The target is an SMI1/KNR4 family protein from Streptomycetaceae, or possibly one domain of it: MRITAGRSKVDAADDVGLDDEIPELSPGAPLRDAVARLRAQSFPPPVDGGRAAWVLRAGGPDGRPLAVVAQQWYEPRYLVDADGPVGDLAAPADGGPVLFFEYRHGSDPAEVHAELTGP

The starting binder is a nanobody: QVQLVETGGGLVQPGGSLRLSCTASGFTVENYVMTWYRQAPGKQRELVAVIDADDDDTNYTDSVRGRFTISRDNTKNMVYLQMNSLKPEDTAVYYCNVFLRTSWGQGTQVTVSS

The predicted pose of the binder on its target:
């Protein structure tokens, strides 16, 4: 399975490579490993100032939230089992992106996480 | 321009202590996840310690947990690695970096030997 990742825009300078290909991972790879590989390739891109919050979603911008990823956090805070196979969590029906990072601008990532875990 | 300079390495006996320093310029360490890595001869570079930006949470590789402490001084824009109870297995070049940054400084050599 190929890991295709998309993201919402930050600004013109930070949006270079928005449609770049992402190296293929095995479908059995844990979600946390897929996210770590994307982050190691600057996807989503770092934002100047060291702070950026993103919601990771399955299969596109309207997809199930999977995690909050913050530039100021070493570890994402997952909303699902991060050790589950990435192939089970991100299976878009029409060949869209497998994983999607929604930019939350200057939002506090802890508040974003709480918002997504609330009642 | 981002620069990180590692200092404080040297030769020490087993059981000894060293404090490594990392001087940062071109960015504010307070706002970034900061890391220490090490590379022994013939080995891949490995993560040693990390300190988060928001809450100063720290984490360590198992082989150094309880012996090494990462910290930072935001007023001096510096990151430290306090290394206690040093073992010959800790012999390596130590590198400081911003998490996920791929450019590396010169590092500082730590040698633990009788």
């Amino acid at each position: 399975m190929r890991i295709t990742a998309g993201r919402s825009k930050v600004d013109a300078a930070d949006d270079v490579g928005l449609d770049d290909e992402i190296p293929e991972l095995s479908p059995g790879a844990p979600l946390r490993d897929a996210v770590a590989r994307l982050r190691a390739q600057s996807f989503p891109p770092p934002v100047d100032g060291g702070r950026a919050a993103w919601v990771l979603r399955a299969g596109g911008p309207d997809g199930r939230p999977l995690a909050v990823v913050a530039q100021q956090w070493y570890e994402p805070r997952y909303l699902v089992d991060a050790d589950g196979p990435v192939g089970d969590l991100a299976a878009p029906a029409d060949g869209g992106p497998v994983l999607f990072f929604e930019y939350r601008h200057g939002s506090d990532p802890a508040e974003v996480h709480a918002e997504l875990t609330g009642p | 321009q981002v620069q990180l300079v590692e200092t404080g390495g040297g030769l020490v006996q087993p059981g000894g202590s060293l404090r490594l320093s990392c001087t940062a310029s071109g960015f504010t360490v307070e706002n970034y996840v900061m890391t220490w890595y090490r590379q022994a001869p013939g080995k891949q570079r490995e993560l040693v310690a990390v300190i988060d930006a928001d809450d100063d949470d720290t984490n360590y590789t198992d082989s150094v947990r309880g012996r090494f402490t990462i910290s930072r001084d935001n007023t001096k824009n510096m990151v430290y690695l306090q290394m206690n109870s040093l073992k010959p297995e800790d012999t390596a070049v130590y590198y400081c970096n911003v998490f996920l940054r791929t450019s590396w400084g010169q590092g500082t050599q730590v040698t633990v030997s009788s």

The site consists mostly of loops. The target's Gln72, Trp73 and Tyr74 meet the binder's Val33 in CDR1, several CDR2 residues and Phe99 in CDR3. Binder Tyr32 lies against target Gly49 and Gly50, while binder Leu100 reaches Arg39 on a target helix. Numbering is sequential along each chain and follows no antibody scheme. All structures and binding effects here are computed, and none has been tested experimentally.

## Round 1: Positions 32 and 33

With threonine in place of Tyr32 and tyrosine in place of Val33, predicted affinity decreases sharply. Tyr32 had hydrogen-bonded to the target backbone at Gly49 and Gly50, and Val33 had rested against target Gln72, Trp73 and Tyr74. The variant cannot be placed reliably. Threonine may be too short, tyrosine too bulky, or both, and the starting design stays.

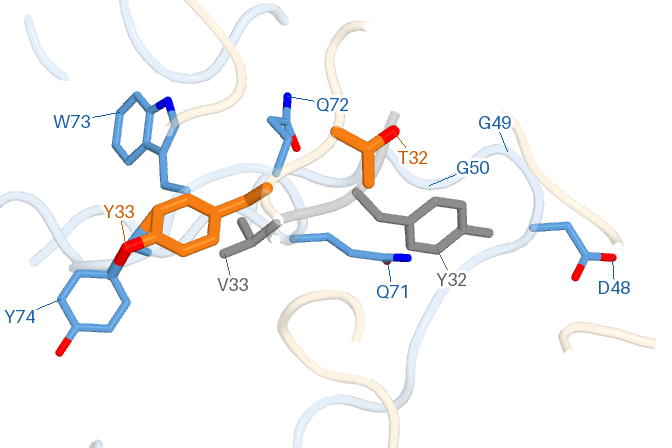
Threonine at 32 and tyrosine at 33 near target Gly49, Gly50 and Gln72 to Tyr74, with old side chains gray, new ones orange and target residues blue. Here and below, any dashes link polar atoms that lie close in one sampled model; the discussion ignores those that don't recur across predictions.

## Round 2: Position 50

Asparagine in place of Val50 ranks lower and is dropped. Valine had packed against target Tyr74, and the model finds no dependable arrangement without it. A polar amide is probably a poorer partner for that aromatic ring than valine's methyl groups.

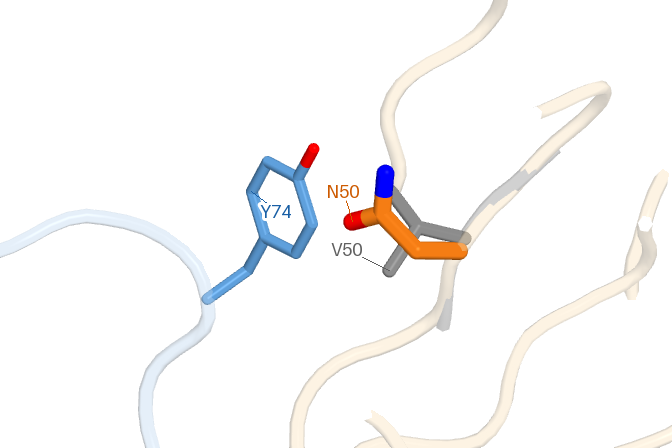
Asparagine in place of Val50, beside target Tyr74.

## Round 3: Positions 53 and 102

Glycine in place of Ala53, with asparagine in place of Thr102, is predicted to improve binding. Position 53 gives up its packing against target Gln72 but keeps their backbone hydrogen bond. Binder Asn31 now touches target Gly50, while binder Tyr32 loses its bond to that residue.

Glycine's flexibility may help CDR2 settle. Position 102 makes no lasting target contact before or after, though an indirect contribution remains possible. Both changes carry forward.

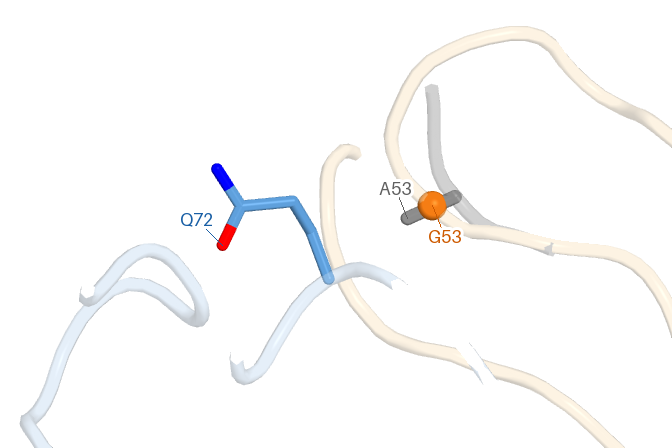
Glycine in place of Ala53, beside target Gln72.

## Round 4: Positions 53 and 100

Leucine in place of Gly53 and asparagine in place of Leu100 rank far below the best design so far. Gly53 had bonded to the backbone of target Gln72, and Leu100 had leaned on target Arg39. The new binding geometry is uncertain, so crowding at 53 and lost nonpolar packing at 100 are only possibilities. Neither change is kept.

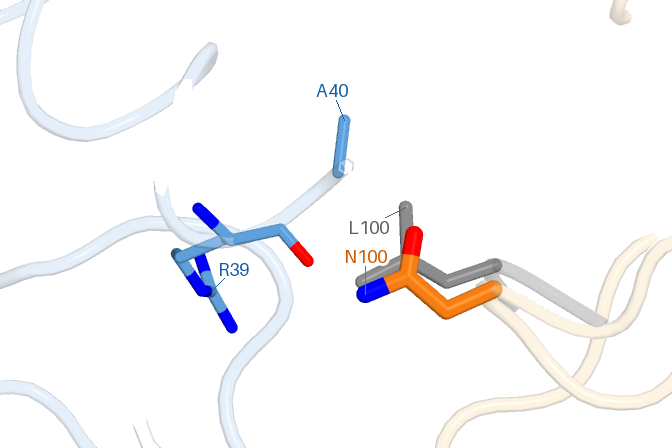
Asparagine in place of Leu100, laid onto the earlier pose near target Arg39 and Ala40.

## Round 5: Position 32

Tryptophan in place of Tyr32 is expected to enhance affinity. Tyrosine had contacted target Gly49 and Gly50, with a hydrogen bond to the Gly49 backbone. Tryptophan loses that bond but spreads across target Pro46, Gly50 and Gln71, and its broader ring plausibly makes up the difference. Binder Asp54 also no longer sits near the like charge of target Asp108. Trp32 is adopted.

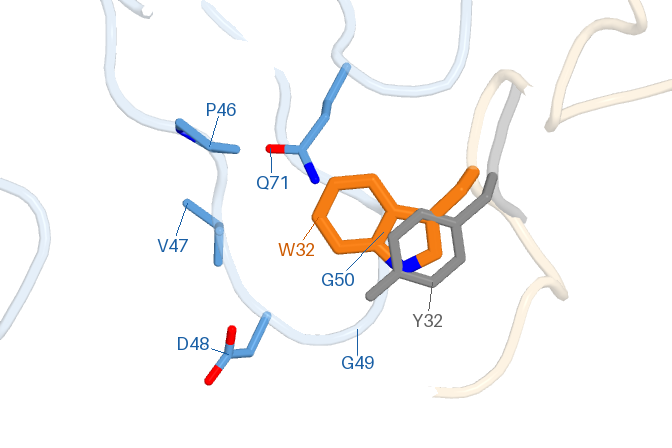
Tryptophan in place of Tyr32, near target Pro46, Gly49, Gly50 and Gln71.

## Round 6: Position 54

Predicted affinity increases with tyrosine in place of Asp54. Aspartate's salt bridge to target Arg51 and hydrogen bond to target Trp73 disappear, as does binder Asp52's bond to the target Tyr74 backbone.

Tyrosine preserves the backbone bond to target Gln72 and the packing against Gln72 and Trp73. It also extends to target Asp108, Pro109 and Ala110, hydrogen-bonding to Asp108. A neutral hydrogen-bond donor likely suits this acidic neighbor better than another carboxylate, and the wider contact seems to outweigh the losses. Tyr54 carries forward.

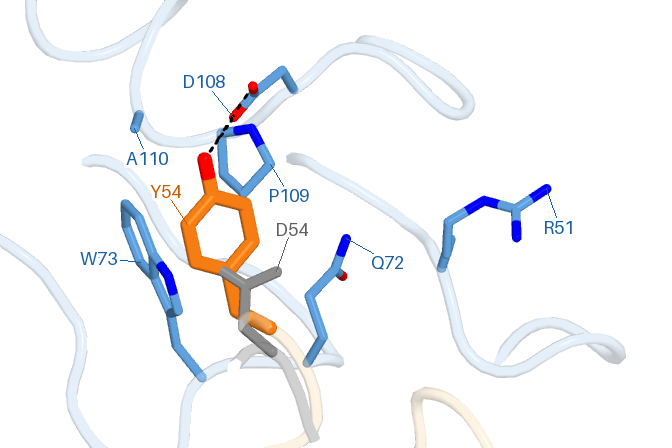
Tyrosine in place of Asp54, among target Arg51, Gln72, Trp73 and Asp108 to Ala110.

## Round 7: Position 54

Phenylalanine in place of Tyr54 is predicted to impair binding severely. Only a hydroxyl is removed, yet the residue loses its bonds to target Asp108 and Gln72 and touches just Trp73 and Ala110. This suggests that the hydroxyl holds the whole ring in position. Tyrosine stays.

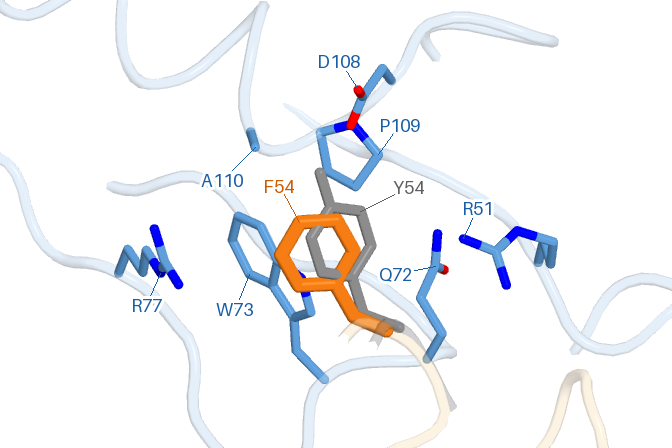
Phenylalanine in place of Tyr54, near target Gln72, Trp73, Asp108 and Ala110.

## Round 8: Position 100

Lysine in place of Leu100 makes the nanobody much less likely to bind, by the model. In the best design so far, leucine lies against target Arg39 and Gln71, and its backbone bonds to target Ser42. The variant has no convincing placement, perhaps because lysine brings a positive charge close to that arginine. Leucine is retained.

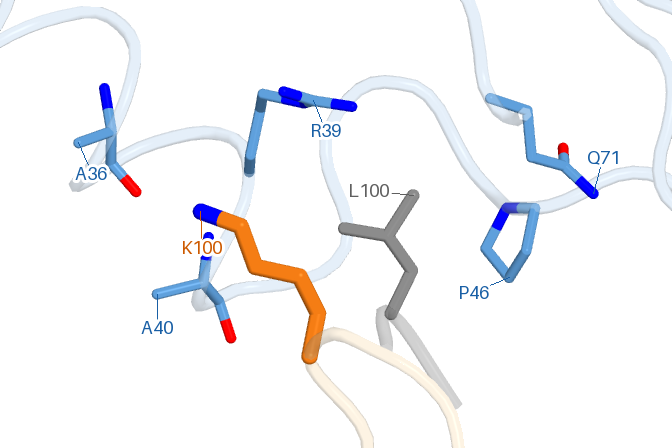
Lysine in place of Leu100, laid onto the earlier pose near target Arg39 and Gln71.

## Round 9: Positions 32 and 50

Tyrosine in place of Trp32, paired with tryptophan in place of Val50, ranks far lower and is discarded. Trp32 had covered target Pro46, Gly50 and Gln71, and Val50 had met target Tyr74. No trustworthy complex emerges. Since earlier designs accommodate Tyr32, the bulky ring at 50 is the likelier cause, though this round does not isolate it.

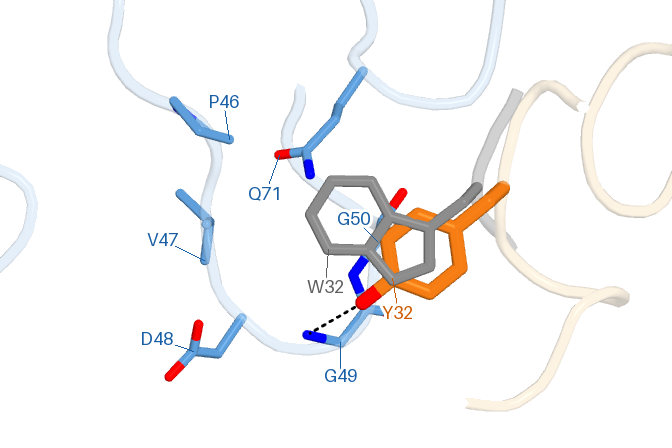
Tyrosine in place of Trp32, near target Pro46 to Gly50 and Gln71.

## Round 10: Positions 33 and 54

Isoleucine in place of Val33 and phenylalanine in place of Tyr54 are expected to reduce affinity greatly. The new contacts are unresolved. Removing the hydroxyl that bonds to target Asp108 is already costly alone, so the result says little about how isoleucine fits against target Gln72, Trp73 and Tyr74. Both changes are dropped.

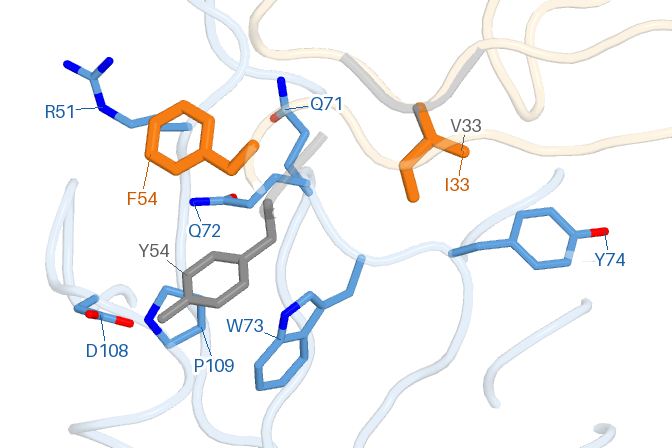
Isoleucine at 33 and phenylalanine at 54, laid onto the earlier pose near target Gln72 to Tyr74 and Asp108.

## Round 11: Positions 31 and 50

With isoleucine in place of Asn31 and leucine in place of Val50, predicted affinity decreases steeply. Asn31 had bonded to the target Gly49 backbone and touched target Gly50 and Arg51. Isoleucine's side chain cannot form such a bond, and leucine may fit target Tyr74 less well than valine. The model settles on no clear orientation, and neither change survives.

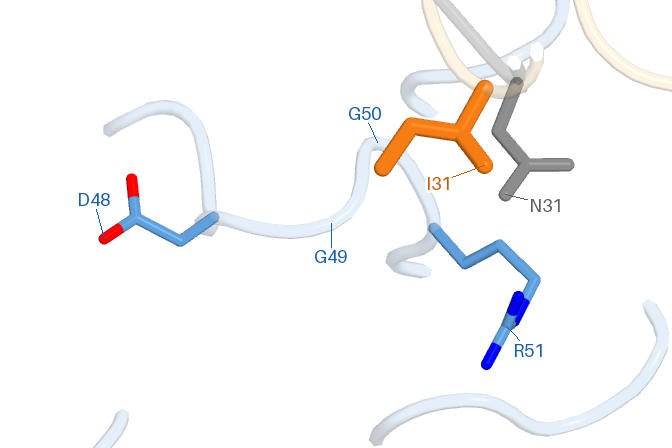
Isoleucine in place of Asn31, laid onto the earlier pose near target Gly49, Gly50 and Arg51.

## Round 12: Positions 99 and 100

Tyrosine in place of Phe99 and arginine in place of Leu100 are predicted to impair binding. Position 99 keeps target Tyr74 but loses target Arg39. Arg100 lies against Arg39 and bonds to its backbone, but lacks leucine's contacts with target Gln71 and Ser42. Repulsion between the arginines may outweigh both the new bond and an added contact between binder Trp32 and target Gly49. The pair is set aside.

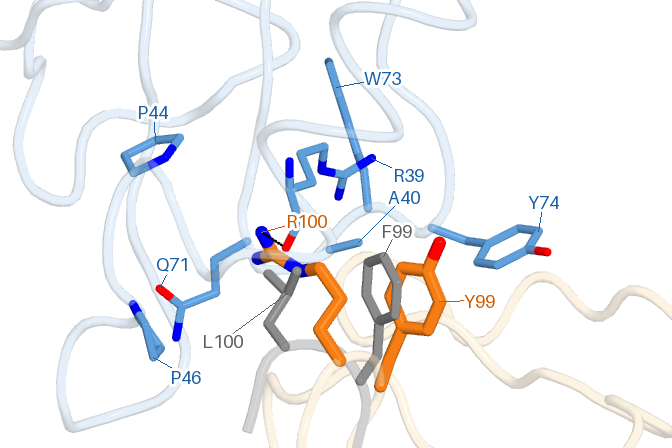
Tyrosine at 99 and arginine at 100, near target Arg39, Gln71 and Tyr74.

## Round 13: Positions 53 and 100

The design with lysine in place of Gly53 and asparagine in place of Leu100 ranks far lower and is rejected. Its position on the target is uncertain. As in round 4, a long side chain might disturb the backbone bond to target Gln72, while asparagine might poorly replace leucine against target Arg39 and Gln71.

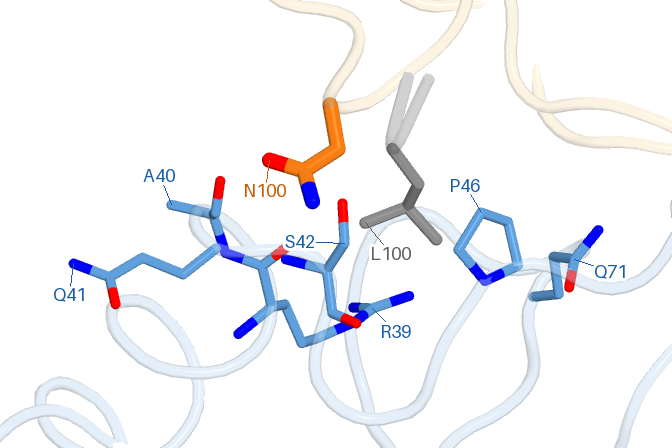
Asparagine in place of Leu100, laid onto the earlier pose near target Arg39, Ser42 and Gln71.

## Round 14: Position 54

Isoleucine in place of Tyr54 is expected to reduce affinity substantially. It touches only target Arg51, giving up Gln72, Trp73 and the patch from Asp108 to Ala110. Binder Asp52 regains its bond to the target Tyr74 backbone, but that apparently cannot replace tyrosine's reach and hydroxyl. Tyr54 remains.

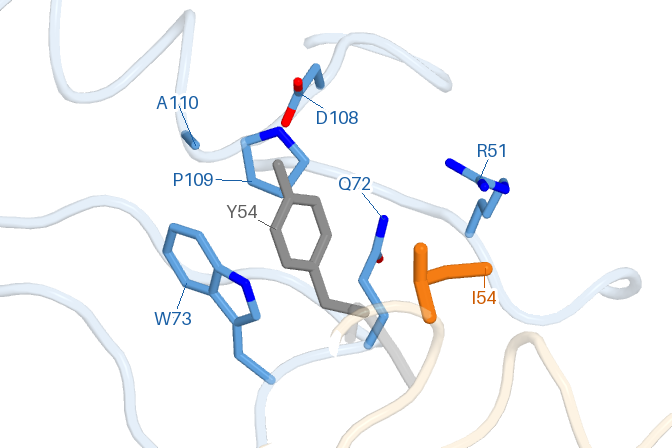
Isoleucine in place of Tyr54, near target Arg51, Trp73 and Asp108.

## Round 15: Position 53

Arginine in place of Gly53 leaves the design far less likely to bind, by the model. No reliable interface is predicted. Glycine's backbone had paired with that of target Gln72, and arginine may crowd this close approach or be repelled by target Arg51. Glycine is kept.

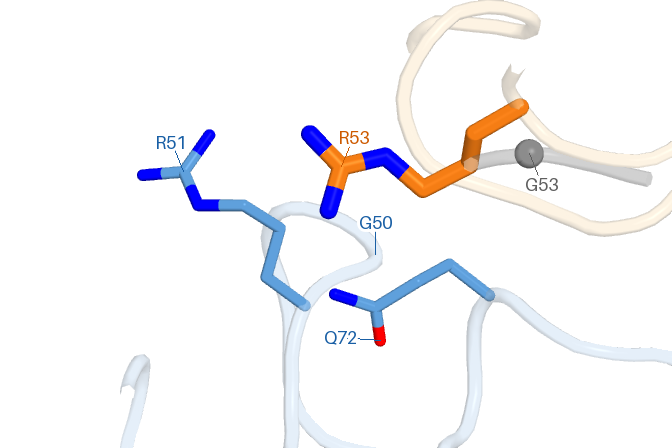
Arginine in place of Gly53, laid onto the earlier pose near target Gly50, Arg51 and Gln72.

## Round 16: Positions 53 and 99

Predicted affinity decreases with asparagine in place of Gly53 and tyrosine in place of Phe99. Asn53 touches target Gln72 but trades the backbone bond there for bonds to target Gly50 and Arg51. Binder Asn31 loses its contacts with those two and now touches target Gly49 without a hydrogen bond.

Tyr99 again loses target Arg39 and keeps target Tyr74, which binder Leu47 also reaches. Either the rearranged bonds or the lost packing could explain the result, and neither change is adopted.

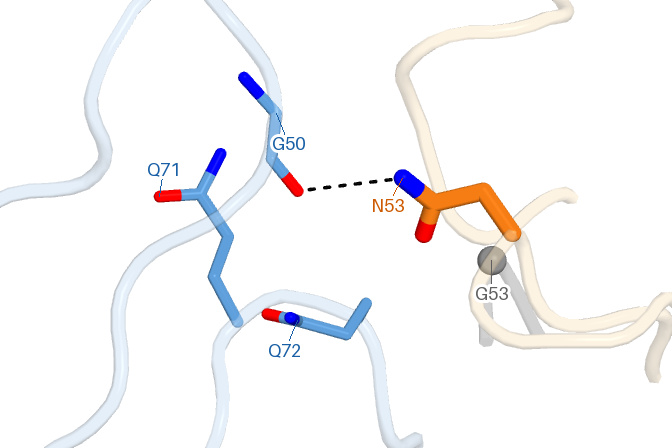
Asparagine in place of Gly53, near target Gly50, Gln71 and Gln72.

## Round 17: Positions 32 and 57

Tyrosine in place of Trp32, with serine in place of Asp57, ranks higher than the best design so far. Tyr32 gives up target Pro46 and Gln71 but hydrogen-bonds to the backbone of target Gly49 and Gly50. Binder Asp52 recovers its bond to target Tyr74, while binder Phe99 and Leu100 lose target Arg39 and Gln71, respectively.

Position 57 has no stable target contact in either form. Because round 5 favors tryptophan over tyrosine, the gain may reflect the presence of Tyr54 or an indirect effect of removing a negative charge at 57. The contacts do not settle this. Both changes are kept.

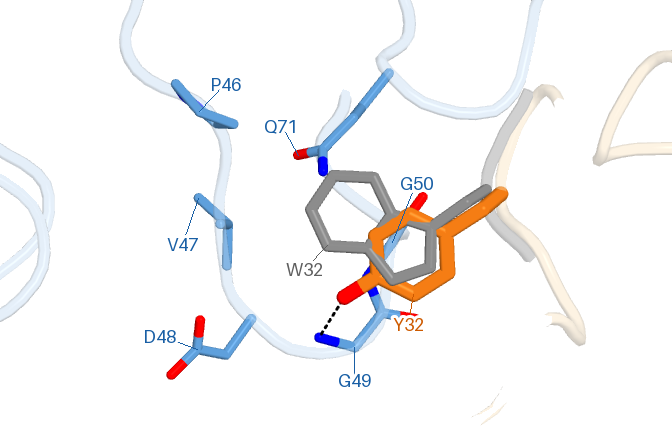
Tyrosine in place of Trp32, beside target Pro46, Gly49, Gly50 and Gln71.

## The resulting design

The best design overall comes from round 17: QVQLVETGGGLVQPGGSLRLSCTASGFTVENYVMTWYRQAPGKQRELVAVIDGYDDSTNYTDSVRGRFTISRDNTKNMVYLQMNSLKPEDTAVYYCNVFLRNSWGQGTQVTVSS

It differs from the start by Gly53, Tyr54, Ser57 and Asn102, ranks far higher, and has a confidently predicted interface.

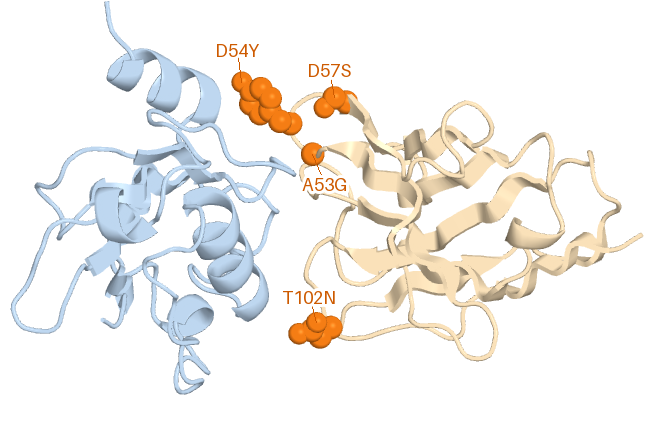
The final complex, with the target pale blue, the binder pale orange and side chains that differ from the start as orange spheres.

The predictions favor a binder that surrounds the target's Gln72 to Tyr74 loop with compact valines at 33 and 50, phenylalanine at 99, and hydrogen bonds to its backbone from Asp52, Gly53 and Tyr54. The clearest preference is for tyrosine at 54, whose ring and hydroxyl connect that loop to target Asp108. At the target's Gly49 and Gly50, the favored designs offer a hydrogen-bonding asparagine at 31 and tyrosine or tryptophan at 32. Against target Arg39, they use an uncharged leucine at 100.

The predictions argue against losing the hydroxyl at 54, putting a large side chain at 53, a polar one at 50 or a positive charge at 100. Extra bulk at 33 or 50 and tyrosine at 99 also look unfavorable, though these appear only alongside other changes.